Student: What surface does the binder cover on our target, a hydrogenase maturation protease from Planctomycetaceae?

Tutor: A beta strand and the helix beside it. Every gain, loss or lack of effect we discuss is a computed estimate, as are the structures; nothing is measured.

Student: The target sequence is: MSEIRKQSRQPTMLIAGLGSSHGDDQFGWEVIDRLQGCDVRLKKITHSQALLNHLDTITHLIICDANSETSHEPGEIACYTWPQLPELQRIPASSHASSLTGTLELATETFPDLMKIHIWTVTGKNWEPLSSMSPQVLSAAKDVAELLQRNEIEPHTRGLQNPQFNRVGEFDA

The starting binder, a nanobody, is: DVQLQESGGGLVQAGGSLRLSCAASGSVDRFFKMGWWRQAPGKEREFVARIYGGRITNLADSVKGRFTISIDSAENTLALQMNRLKPEDTAVYYCFARDPGDYWGQGTQVTVSS

Predicted complex (target, then binder):
């Protein structure tokens, strides 16, 4: 494939960690901490609706979130492509938590630049207020950060750093 | 649909080694998550090892240092190298893959004698 120029819209990635300070619900925030210094936009959020404040011009959204999936082992990682996620569930850290599914439905209606949404989850087992992450979930956060760098961030960054040879303004026949 | 076929099971003396393989219909590289579970008679199926993105591995505590999980892209298989086997490792070993549904193999018997 040899398209020598791209559309005027640039791909823009946001990685959001959804979580709280309670036990394994810290997973998403820990992933974000481990990604500091990468050349992508990073946000920690406490409830899914906060995503709507950060999606302007975003084309690629990645969400990291802990859940209590009963068919998975604690610390088990999963990655989903929206909308192939009929049963996303999260143990809320507070009464203000809202459904990620509902928020993503609204986001796709509101922000037409969104082209790809991935959701990375870990199965948690500890939700005690203000407690530490379980060892399995902490290990998973390290693994997810590495997988995101290799599978999402590095390919995205290469696309931004290696533009077509004939850039904007050279549309010769 | 995806079909998984295990091979490499058998009878082995304690302290010995076995290598299990799992062939998939289609490319093993398509699966974000693959792994091995085992089930001993009268017990529930338990996690043994898993591999994410063909690279990041996670092993159950009971097998760390003895078992290694890997993807062989040239042979299009998931492998489990089992060293220093113990009678407690005796079980049916099942291959597992996810994309996006769960797929299980039929299982292969591993028997470790004293």
């Amino acid at each position: 494939m040899s398209e020598i120029r791209k559309q005027s819209r640039q791909p823009t990635m946001l990685i959001a960690g959804l979580g709280s300070s309670h036990g394994d619900d810290q997973f998403g925030w820990e992933v974000i901490d481990r990604l500091q210094g990468c050349d992508v936009r990073l946000k920690k959020i406490t409830h899914s609706q906060a995503l709507l404040n950060h999606l302007d011009t975003i084309t690629h959204l990645i969400i990291c979130d802990a859940n209590s999936e009963t068919s998975h082992e604690p610390g088990e990682i999963a990655c989903y492509t929206w909308p192939q996620l009929p049963e996303l569930q999260r143990i809320p850290a507070s009464s203000h938590a809202s459904s990620l599914t509902g928020t993503l439905e609204l986001a796709t209606e509101t922000f037409p630049d969104l082209m790809k949404i991935h959701i990375w989850t870990v199965t948690g087992k500890n939700w005690e207020p203000l407690s530490s992450m379980s060892p399995q979930v902490l290990s998973a956060a390290k693994d997810v950060a590495e997988l995101l760098q290799r599978n999402e961030i590095e390919p995205h960054t290469r696309g931004l750093q290696n533009p077509q040879f004939n850039r904007v303004g050279e549309f010769d026949a | 649909d995806v079909q998984l076929q295990e091979s490499g099971g058998g009878l082995v003396q304690a302290g010995g080694s076995l290598r299990l393989s799992c062939a998939a219909s289609g490319s093993v590289d398509r699966f974000f998550k693959m792994g091995w579970w085992r089930q001993a008679p009268g017990k529930e199926r338990e996690f043994v090892a898993r591999i994410y993105g063909g690279r990041i591995t996670n092993l159950a505590d009971s097998v760390k240092g003895r078992f290694t999980i890997s993807i062989d892209s040239a042979e299009n298989t998931l492998a489990l190298q089992m060293n220093r086997l113990k009678p407690e490792d005796t079980a049916v070993y099942y291959c597992f893959a996810r994309d996006p549904g769960d797929y299980w193999g039929q299982g292969t018997q591993v028997t470790v004698s004293s």

Tutor: Numbering is sequential along each chain. Changed residues always belong to the binder, and their contact partners to the target.

Student: Round one changes Arg98 to Gln and Asp99 to Trp in CDR3. Arg98 hydrogen-bonds to target His72, while Asp99 has no stable partner. What is the expected effect?

Tutor: Binding is expected to improve, and both changes stay. The pose shifts: Gln98 bonds to the backbone of target Cys79, Trp99 rests against Cys79 and Ala173, and binder Lys33 stops packing against Glu76. Engaging the strand probably helps, though neither change can be credited alone.

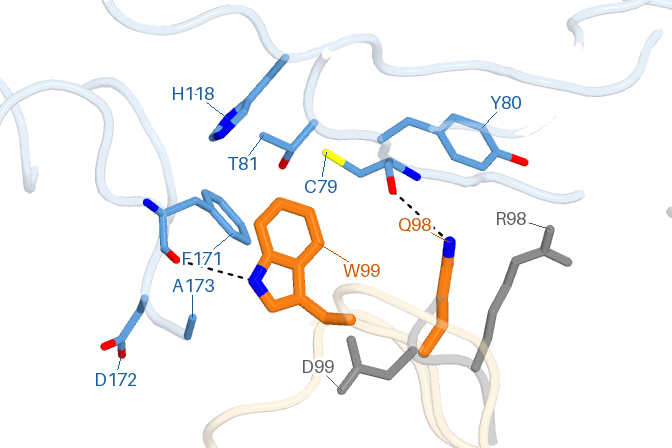
Arg98 to Gln and Asp99 to Trp, with old side chains gray, new ones orange, and target residues including Cys79 and Ala173 blue. These views use one predicted model apiece and draw its polar contacts as dashes; the discussion ignores those that don't recur across predictions.

Student: How does Arg30 to Gln affect recognition? This CDR1 arginine has no lasting contact.

Tutor: Predicted recognition is essentially the same, so Arg30 stays. Glutamine only grazes target Phe171 and Ala173, apparently too lightly to matter.

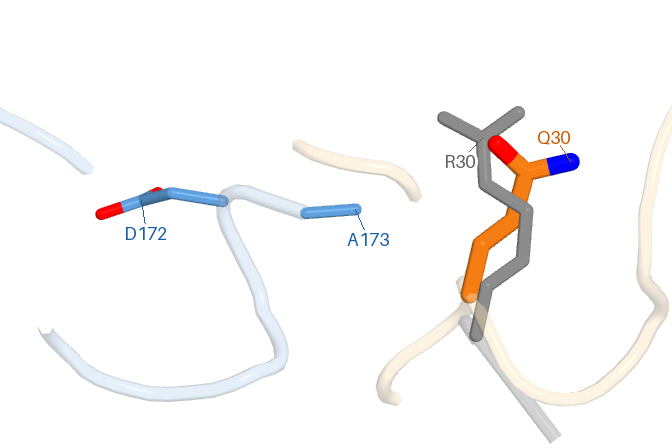
Arg30 to Gln, with target Asp172 and Ala173.

Student: Pro100 in CDR3 also lacks a stable partner. Does Pro100 to Ser improve binding?

Tutor: Yes, in the prediction, and it is kept. Ser100 makes a backbone-to-backbone hydrogen bond with target Cys79 and bonds to the backbones of Thr81 and Gln84. Proline is rigid and lacks an amide hydrogen, so serine plausibly pairs with the strand more easily.

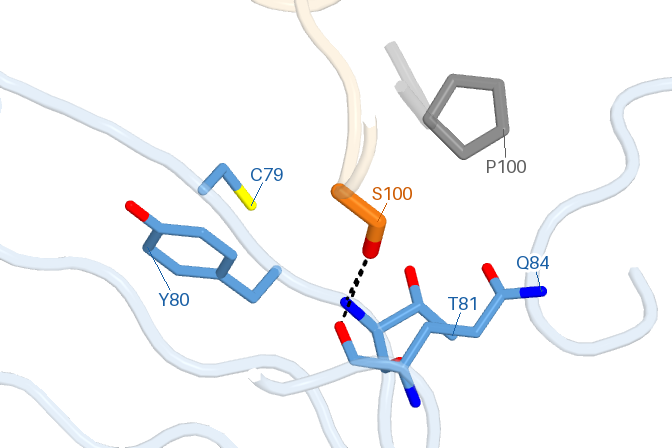
Pro100 to Ser, with target Cys79, Thr81 and Gln84.

Student: Next come Arg50 to His, Trp99 to Leu and Ser100 to Leu. Arg50 in CDR2 salt-bridges target Glu73 and lies against Glu76, Trp99 now brushes Cys79, Thr81 and Phe171, and Ser100 has those backbone bonds. Is this worse than the best design so far?

Tutor: Yes, it is predicted to be far worse and is dropped. No reliable pose emerges. Losing the salt bridge or strand bonds could be responsible, but the changes cannot be separated.

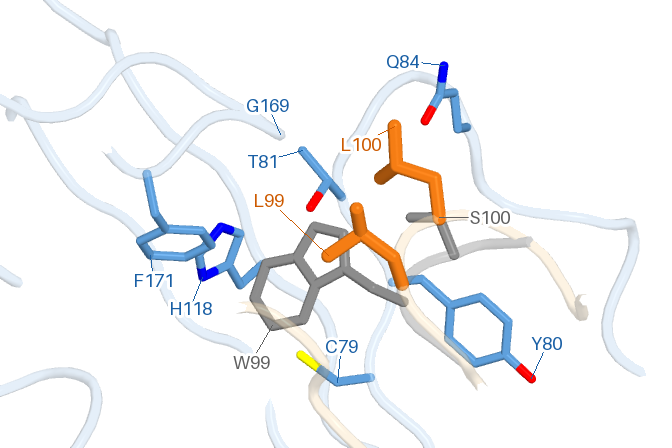
Trp99 to Leu and Ser100 to Leu, laid onto the earlier pose, with target Cys79, Thr81 and Gln84.

Student: Asn58 in CDR2 makes no consistent contact. With Asn58 to Lys, does the binder hold on as well?

Tutor: Yes, and even better in the model, so lysine stays. It hydrogen-bonds to Ser139 and salt-bridges Asp143 on the target helix, probably thanks to its longer reach and positive charge.

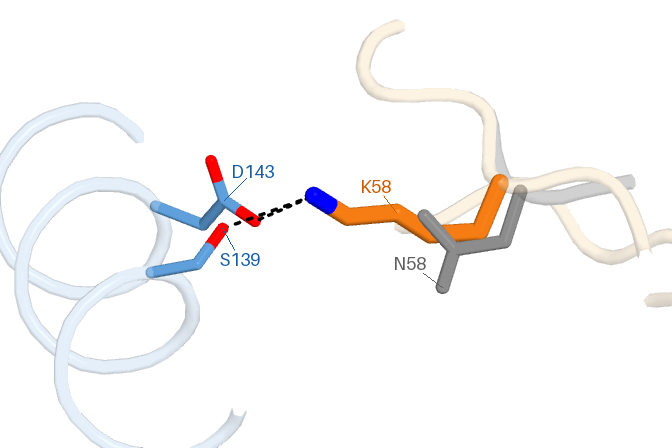
Asn58 to Lys, with target Ser139 and Asp143.

Student: Arg55 in CDR2 salt-bridges target Glu146 but presses against the like-charged Arg150. What should Arg55 to Gln do?

Tutor: It is expected to have no real effect and is not adopted. Glutamine packs against Arg150 and hydrogen-bonds to it, so relief from repulsion may offset the lost bridge.

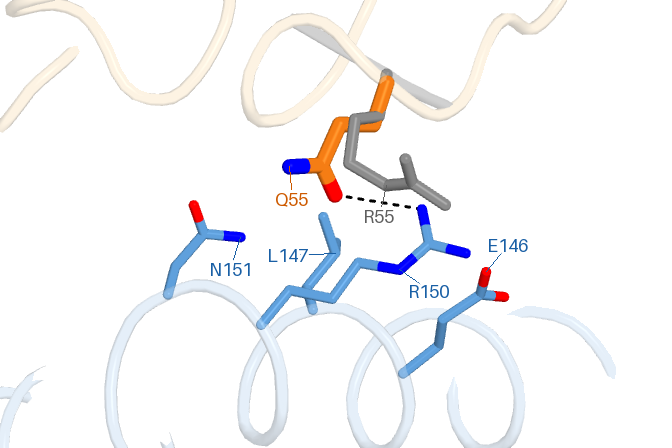
Arg55 to Gln, with target Glu146 and Arg150.

Student: How does recognition respond to Ile56 to Phe, Lys58 to Thr and Ser100 to Arg? Ile56 in CDR2 sits against target Asp143, Glu146 and Leu147, Lys58 holds Ser139 and Asp143, and Ser100 contacts Cys79, Thr81 and Gln84.

Tutor: Predicted recognition suffers greatly, and none is kept. There is no trustworthy pose to inspect, but disturbing helix and strand contacts together may be too much.

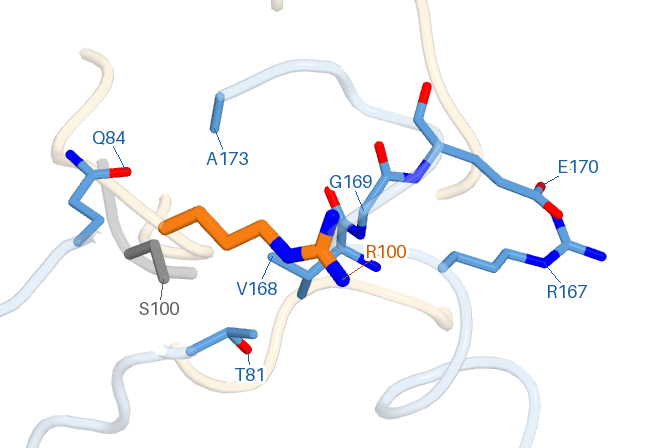
Ser100 to Arg, laid onto the earlier pose, with target Thr81 and Gln84.

Student: Arg30 now skims target Arg167 and Phe171. Does Arg30 to Ser improve binding?

Tutor: No, it is computed to be roughly neutral, so arginine remains. Ser30 makes a backbone-to-backbone bond with target Gly169, which binder Trp99 also meets. Contacts with this end of the target seem to add little.

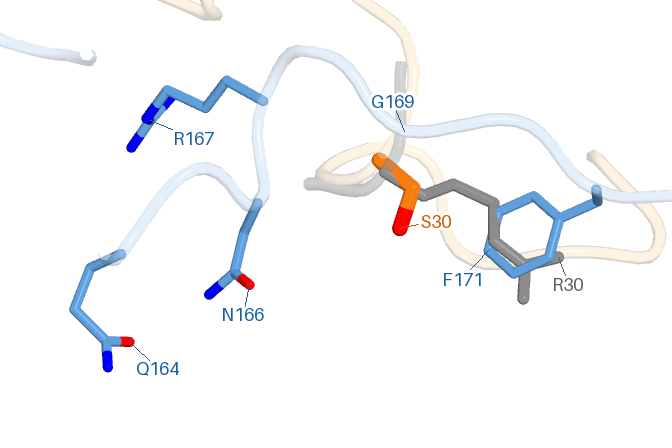
Arg30 to Ser, with target Arg167, Gly169 and Phe171.

Student: Is binding worse with Phe32 to Trp and Gly101 to Ser? Phe32 in CDR1 nestles among target Ile77, Ala78, Cys79, Trp120 and Leu147, while Gly101 in CDR3 grazes Gln84.

Tutor: Yes, predicted binding is worse, and both are discarded. The pose shifts, Trp32 keeps those partners except Leu147, and Ser101 finds no stable contact. Binder Gln98 loses its packing against Ala78, and Ser100 its bonds to Cys79 and Thr81. The larger ring may displace the binder, though losing glycine's flexibility could also matter.

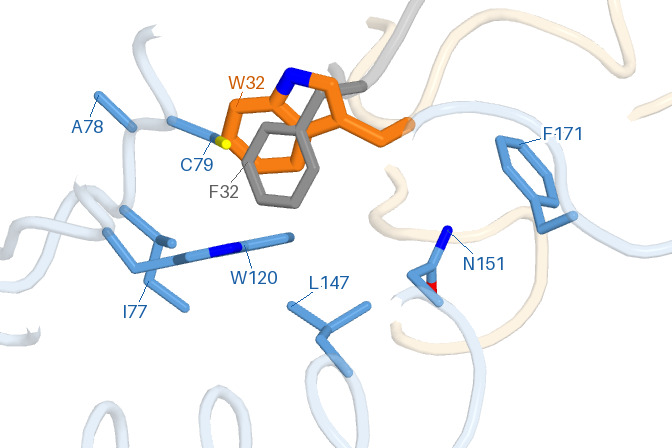
Phe32 to Trp, with target Ile77, Cys79, Trp120 and Leu147.

Student: Does it hold on as well with Tyr52 to Phe and Ile56 to Val? Tyr52 in CDR2 lies against target Ile77 and bonds to its backbone, while Ile56 covers Asp143, Glu146 and Leu147.

Tutor: No, the modelled hold is far poorer, with no dependable pose, so neither stays. The changes remove a hydrogen-bonding hydroxyl and some packing surface, and either loss could be responsible.

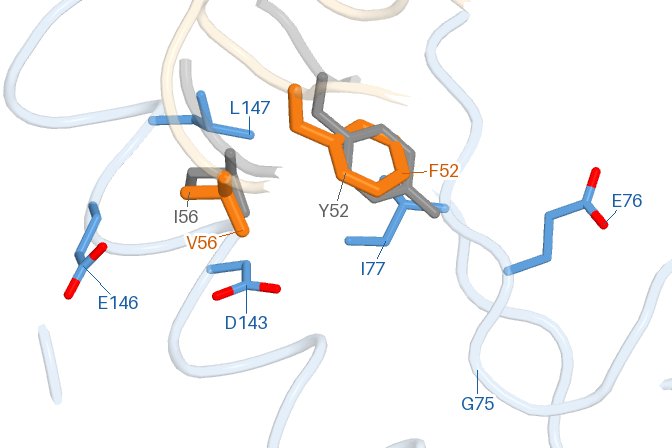
Tyr52 to Phe and Ile56 to Val, with target Ile77, Asp143 and Leu147.

Student: What is expected from Arg30 to Ser, Gly53 to Leu and Arg55 to Gln? Arg30 brushes target Arg167 and Phe171, Gly53 in CDR2 just reaches Leu147 and Asn151, and Arg55 meets Glu146 and Arg150.

Tutor: Enhanced binding is expected, and all three carry forward. Leu53 packs against Asn151 and Phe171, Gln55 rests on Leu147 and Arg150 and bonds to Asn151, and Ser30 grazes Phe171. Meanwhile binder Phe32 loses Leu147, and Ser100 its strand bonds. Leucine filling space beside the helix is a plausible cause, since the other changes are neutral alone, but they may cooperate.

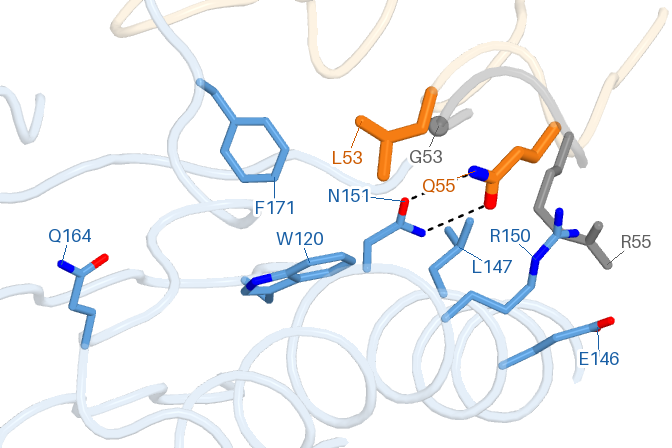
Gly53 to Leu and Arg55 to Gln, with target Leu147, Arg150 and Asn151.

Student: How does Tyr52 to Phe alone affect recognition? The tyrosine bonds to target Ile77's backbone and touches Ile77 and Leu147.

Tutor: Predicted recognition suffers severely, so tyrosine stays. No convincing pose remains. Only the hydroxyl is removed, which suggests its hydrogen bond is an anchor.

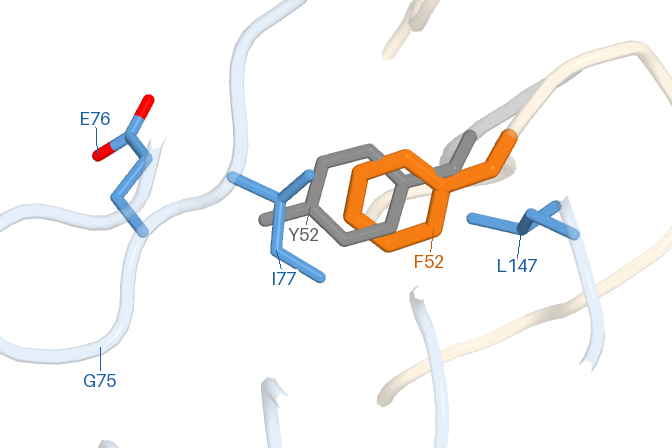
Tyr52 to Phe, with target Ile77 and Leu147.

Student: Do Ser30 to Arg and Ser100 to Tyr improve binding? Ser30 skims target Phe171, and Ser100 currently rests against Gln84.

Tutor: No, the prediction is roughly neutral, and both serines stay. Arg30 salt-bridges target Glu170, while Tyr100 has no lasting partner. The effects may cancel, or Ser100 may be easier to replace while its strand bonds are absent.

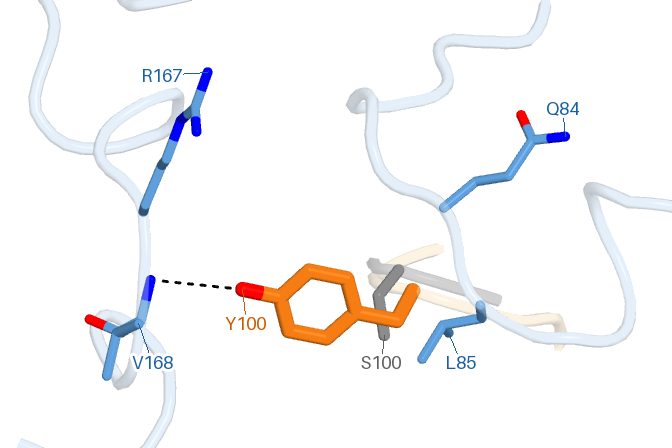
Ser100 to Tyr, with target Gln84 and Leu85.

Student: Lys33 in CDR1 salt-bridges target Glu76 and bonds to Ile77's backbone. Is Lys33 to Gln worse than the best design so far?

Tutor: No, it is predicted to be better and is kept. Gln33 hydrogen-bonds to Glu76 and retains the Ile77 bond, while binder Trp99 gains packing against Cys79, Tyr80 and Thr81. The shorter, neutral side chain may let the binder settle better along the strand.

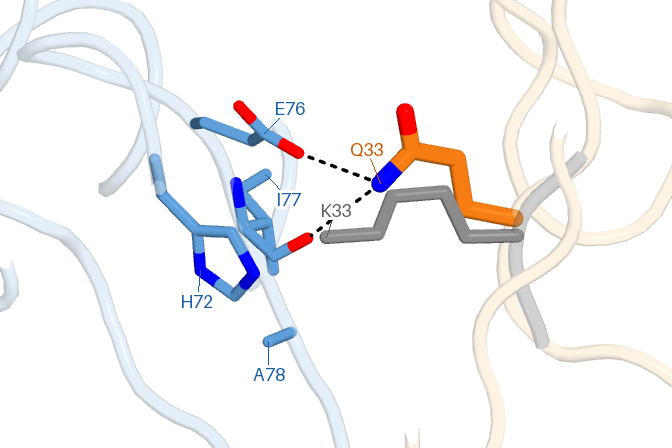
Lys33 to Gln, with target Glu76 and Ile77.

Student: Does it hold on as well with Tyr52 to Phe and Ser100 to Glu? Tyr52 still engages target Ile77 and Leu147, and Ser100 again bonds to the backbones of Cys79 and Thr81.

Tutor: No, the computed hold is much weaker, without a credible pose, and both are rejected. Losing tyrosine's hydroxyl could explain that alone, so we learn little about glutamate.

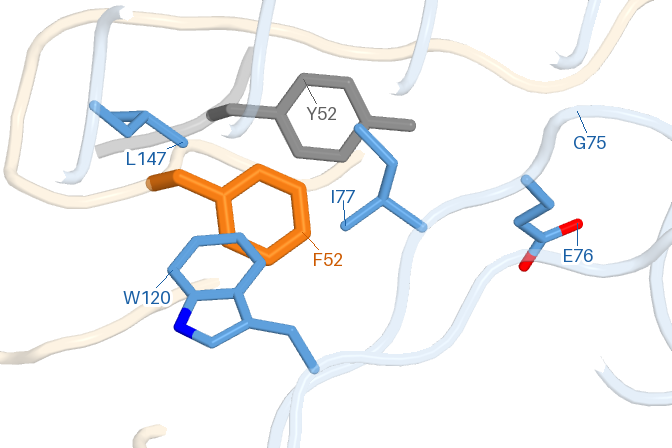
Tyr52 to Phe, with target Ile77, Trp120 and Leu147.

Student: Starting from those same contacts with target Ile77 and Leu147, what should Tyr52 to Met do?

Tutor: It is expected to diminish binding sharply, so Tyr52 remains. The binder cannot be placed reliably, probably because methionine offers neither the hydroxyl nor the ring that positions it.

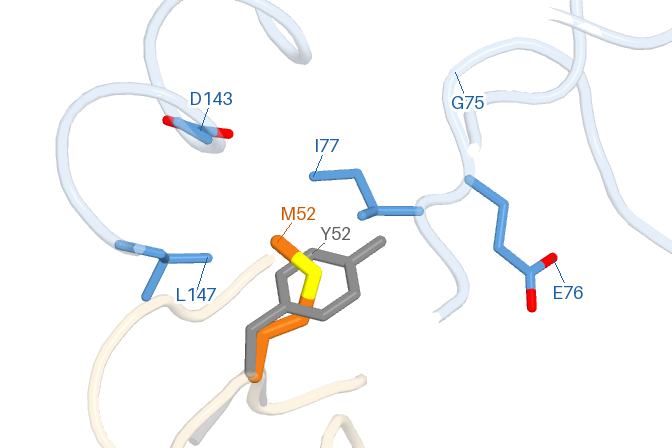
Tyr52 to Met, laid onto the earlier pose, with target Ile77 and Leu147.

Student: What does Ser100 to Ile do to recognition, given serine's bonds to target Cys79 and Thr81?

Tutor: Modelled recognition suffers badly, and serine stays. Ile100 leans on Gln84 without those bonds, and binder Trp99 loses its packing against Cys79, Tyr80 and Thr81. A bulky, branched side chain probably disrupts this close fit to the strand.

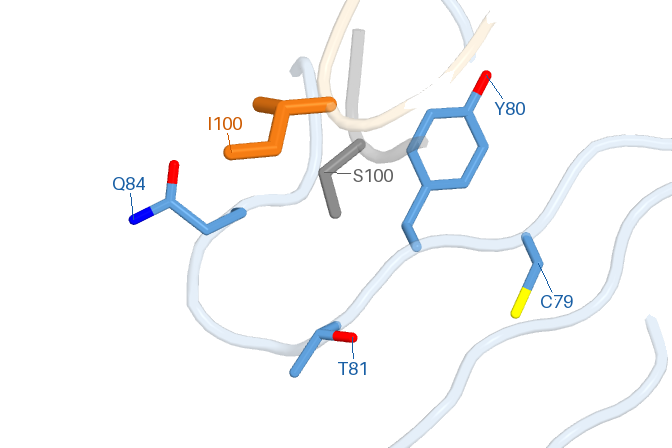
Ser100 to Ile, with target Cys79, Thr81 and Gln84.

Student: Do Gln98 to Arg, Trp99 to Asp and Ser100 to Pro improve binding? Gln98 touches target Ala78 and bonds to Cys79's backbone, Trp99 covers Cys79, Tyr80, Thr81 and His118, and Ser100 has its strand bonds.

Tutor: No, restoring the starting CDR3 makes predicted binding far worse, so it is dropped. The pose shifts, Arg98 engages His72 and salt-bridges Glu76, and Asp99 and Pro100 lack stable partners. Binder Gln33 loses its bond to Ile77, and binder Asp102 its bond to His72. The gains elsewhere apparently cannot replace CDR3's strand contacts.

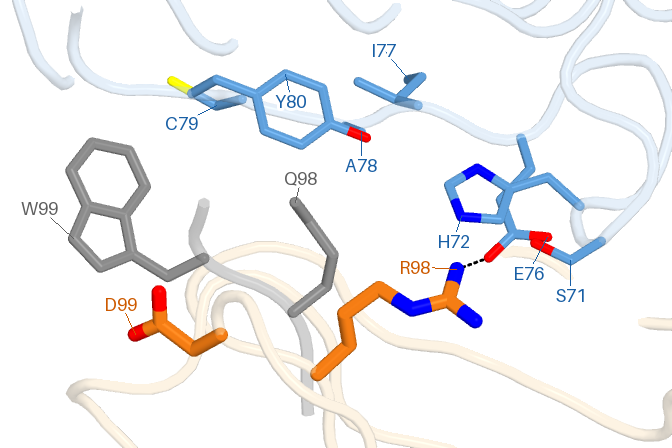
Gln98 to Arg and Trp99 to Asp, with target His72, Glu76 and Cys79.

Student: Which design is best overall?

Tutor: The one from the Lys33 to Gln round, with a confidently modelled interface and far better predicted binding than the start. Its sequence is: DVQLQESGGGLVQAGGSLRLSCAASGSVDSFFQMGWWRQAPGKEREFVARIYLGQITKLADSVKGRFTISIDSAENTLALQMNRLKPEDTAVYYCFAQWSGDYWGQGTQVTVSS

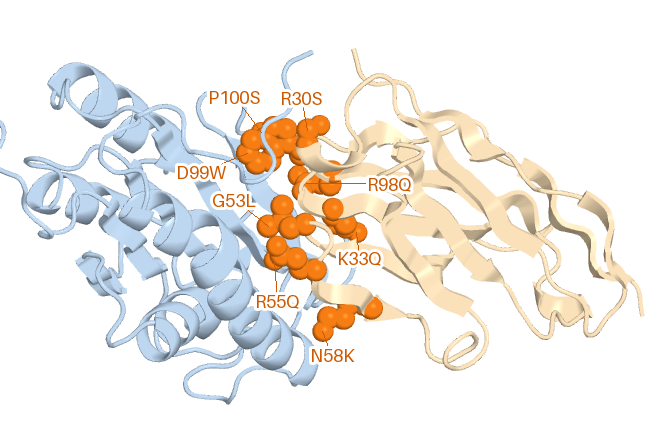
The final complex, with the target pale blue, the binder pale orange, and side chains that differ from the start as orange spheres.

Student: What does this target want from a binder?

Tutor: The predictions favor hydrogen bonds to the target strand's backbone: binder Tyr52 and Gln33 to Ile77, Gln98 to Cys79, and a small Ser100 to Cys79 and Thr81. The binder's aromatic Phe32 and Trp99 pack alongside. Against the helix, they favor hydrophobic Leu53 and Ile56, polar Gln55, and a positive Lys58 facing target Asp143. Binder Arg50 pairs with the acidic Glu73 and Glu76, although several of these preferences rest on combined changes.

Binder position 30 looks tolerant, and a salt bridge is not automatically better than a neutral hydrogen bond. The predictions argue most clearly against removing Tyr52's hydroxyl or placing proline or isoleucine at binder position 100, and more tentatively against enlarging Phe32.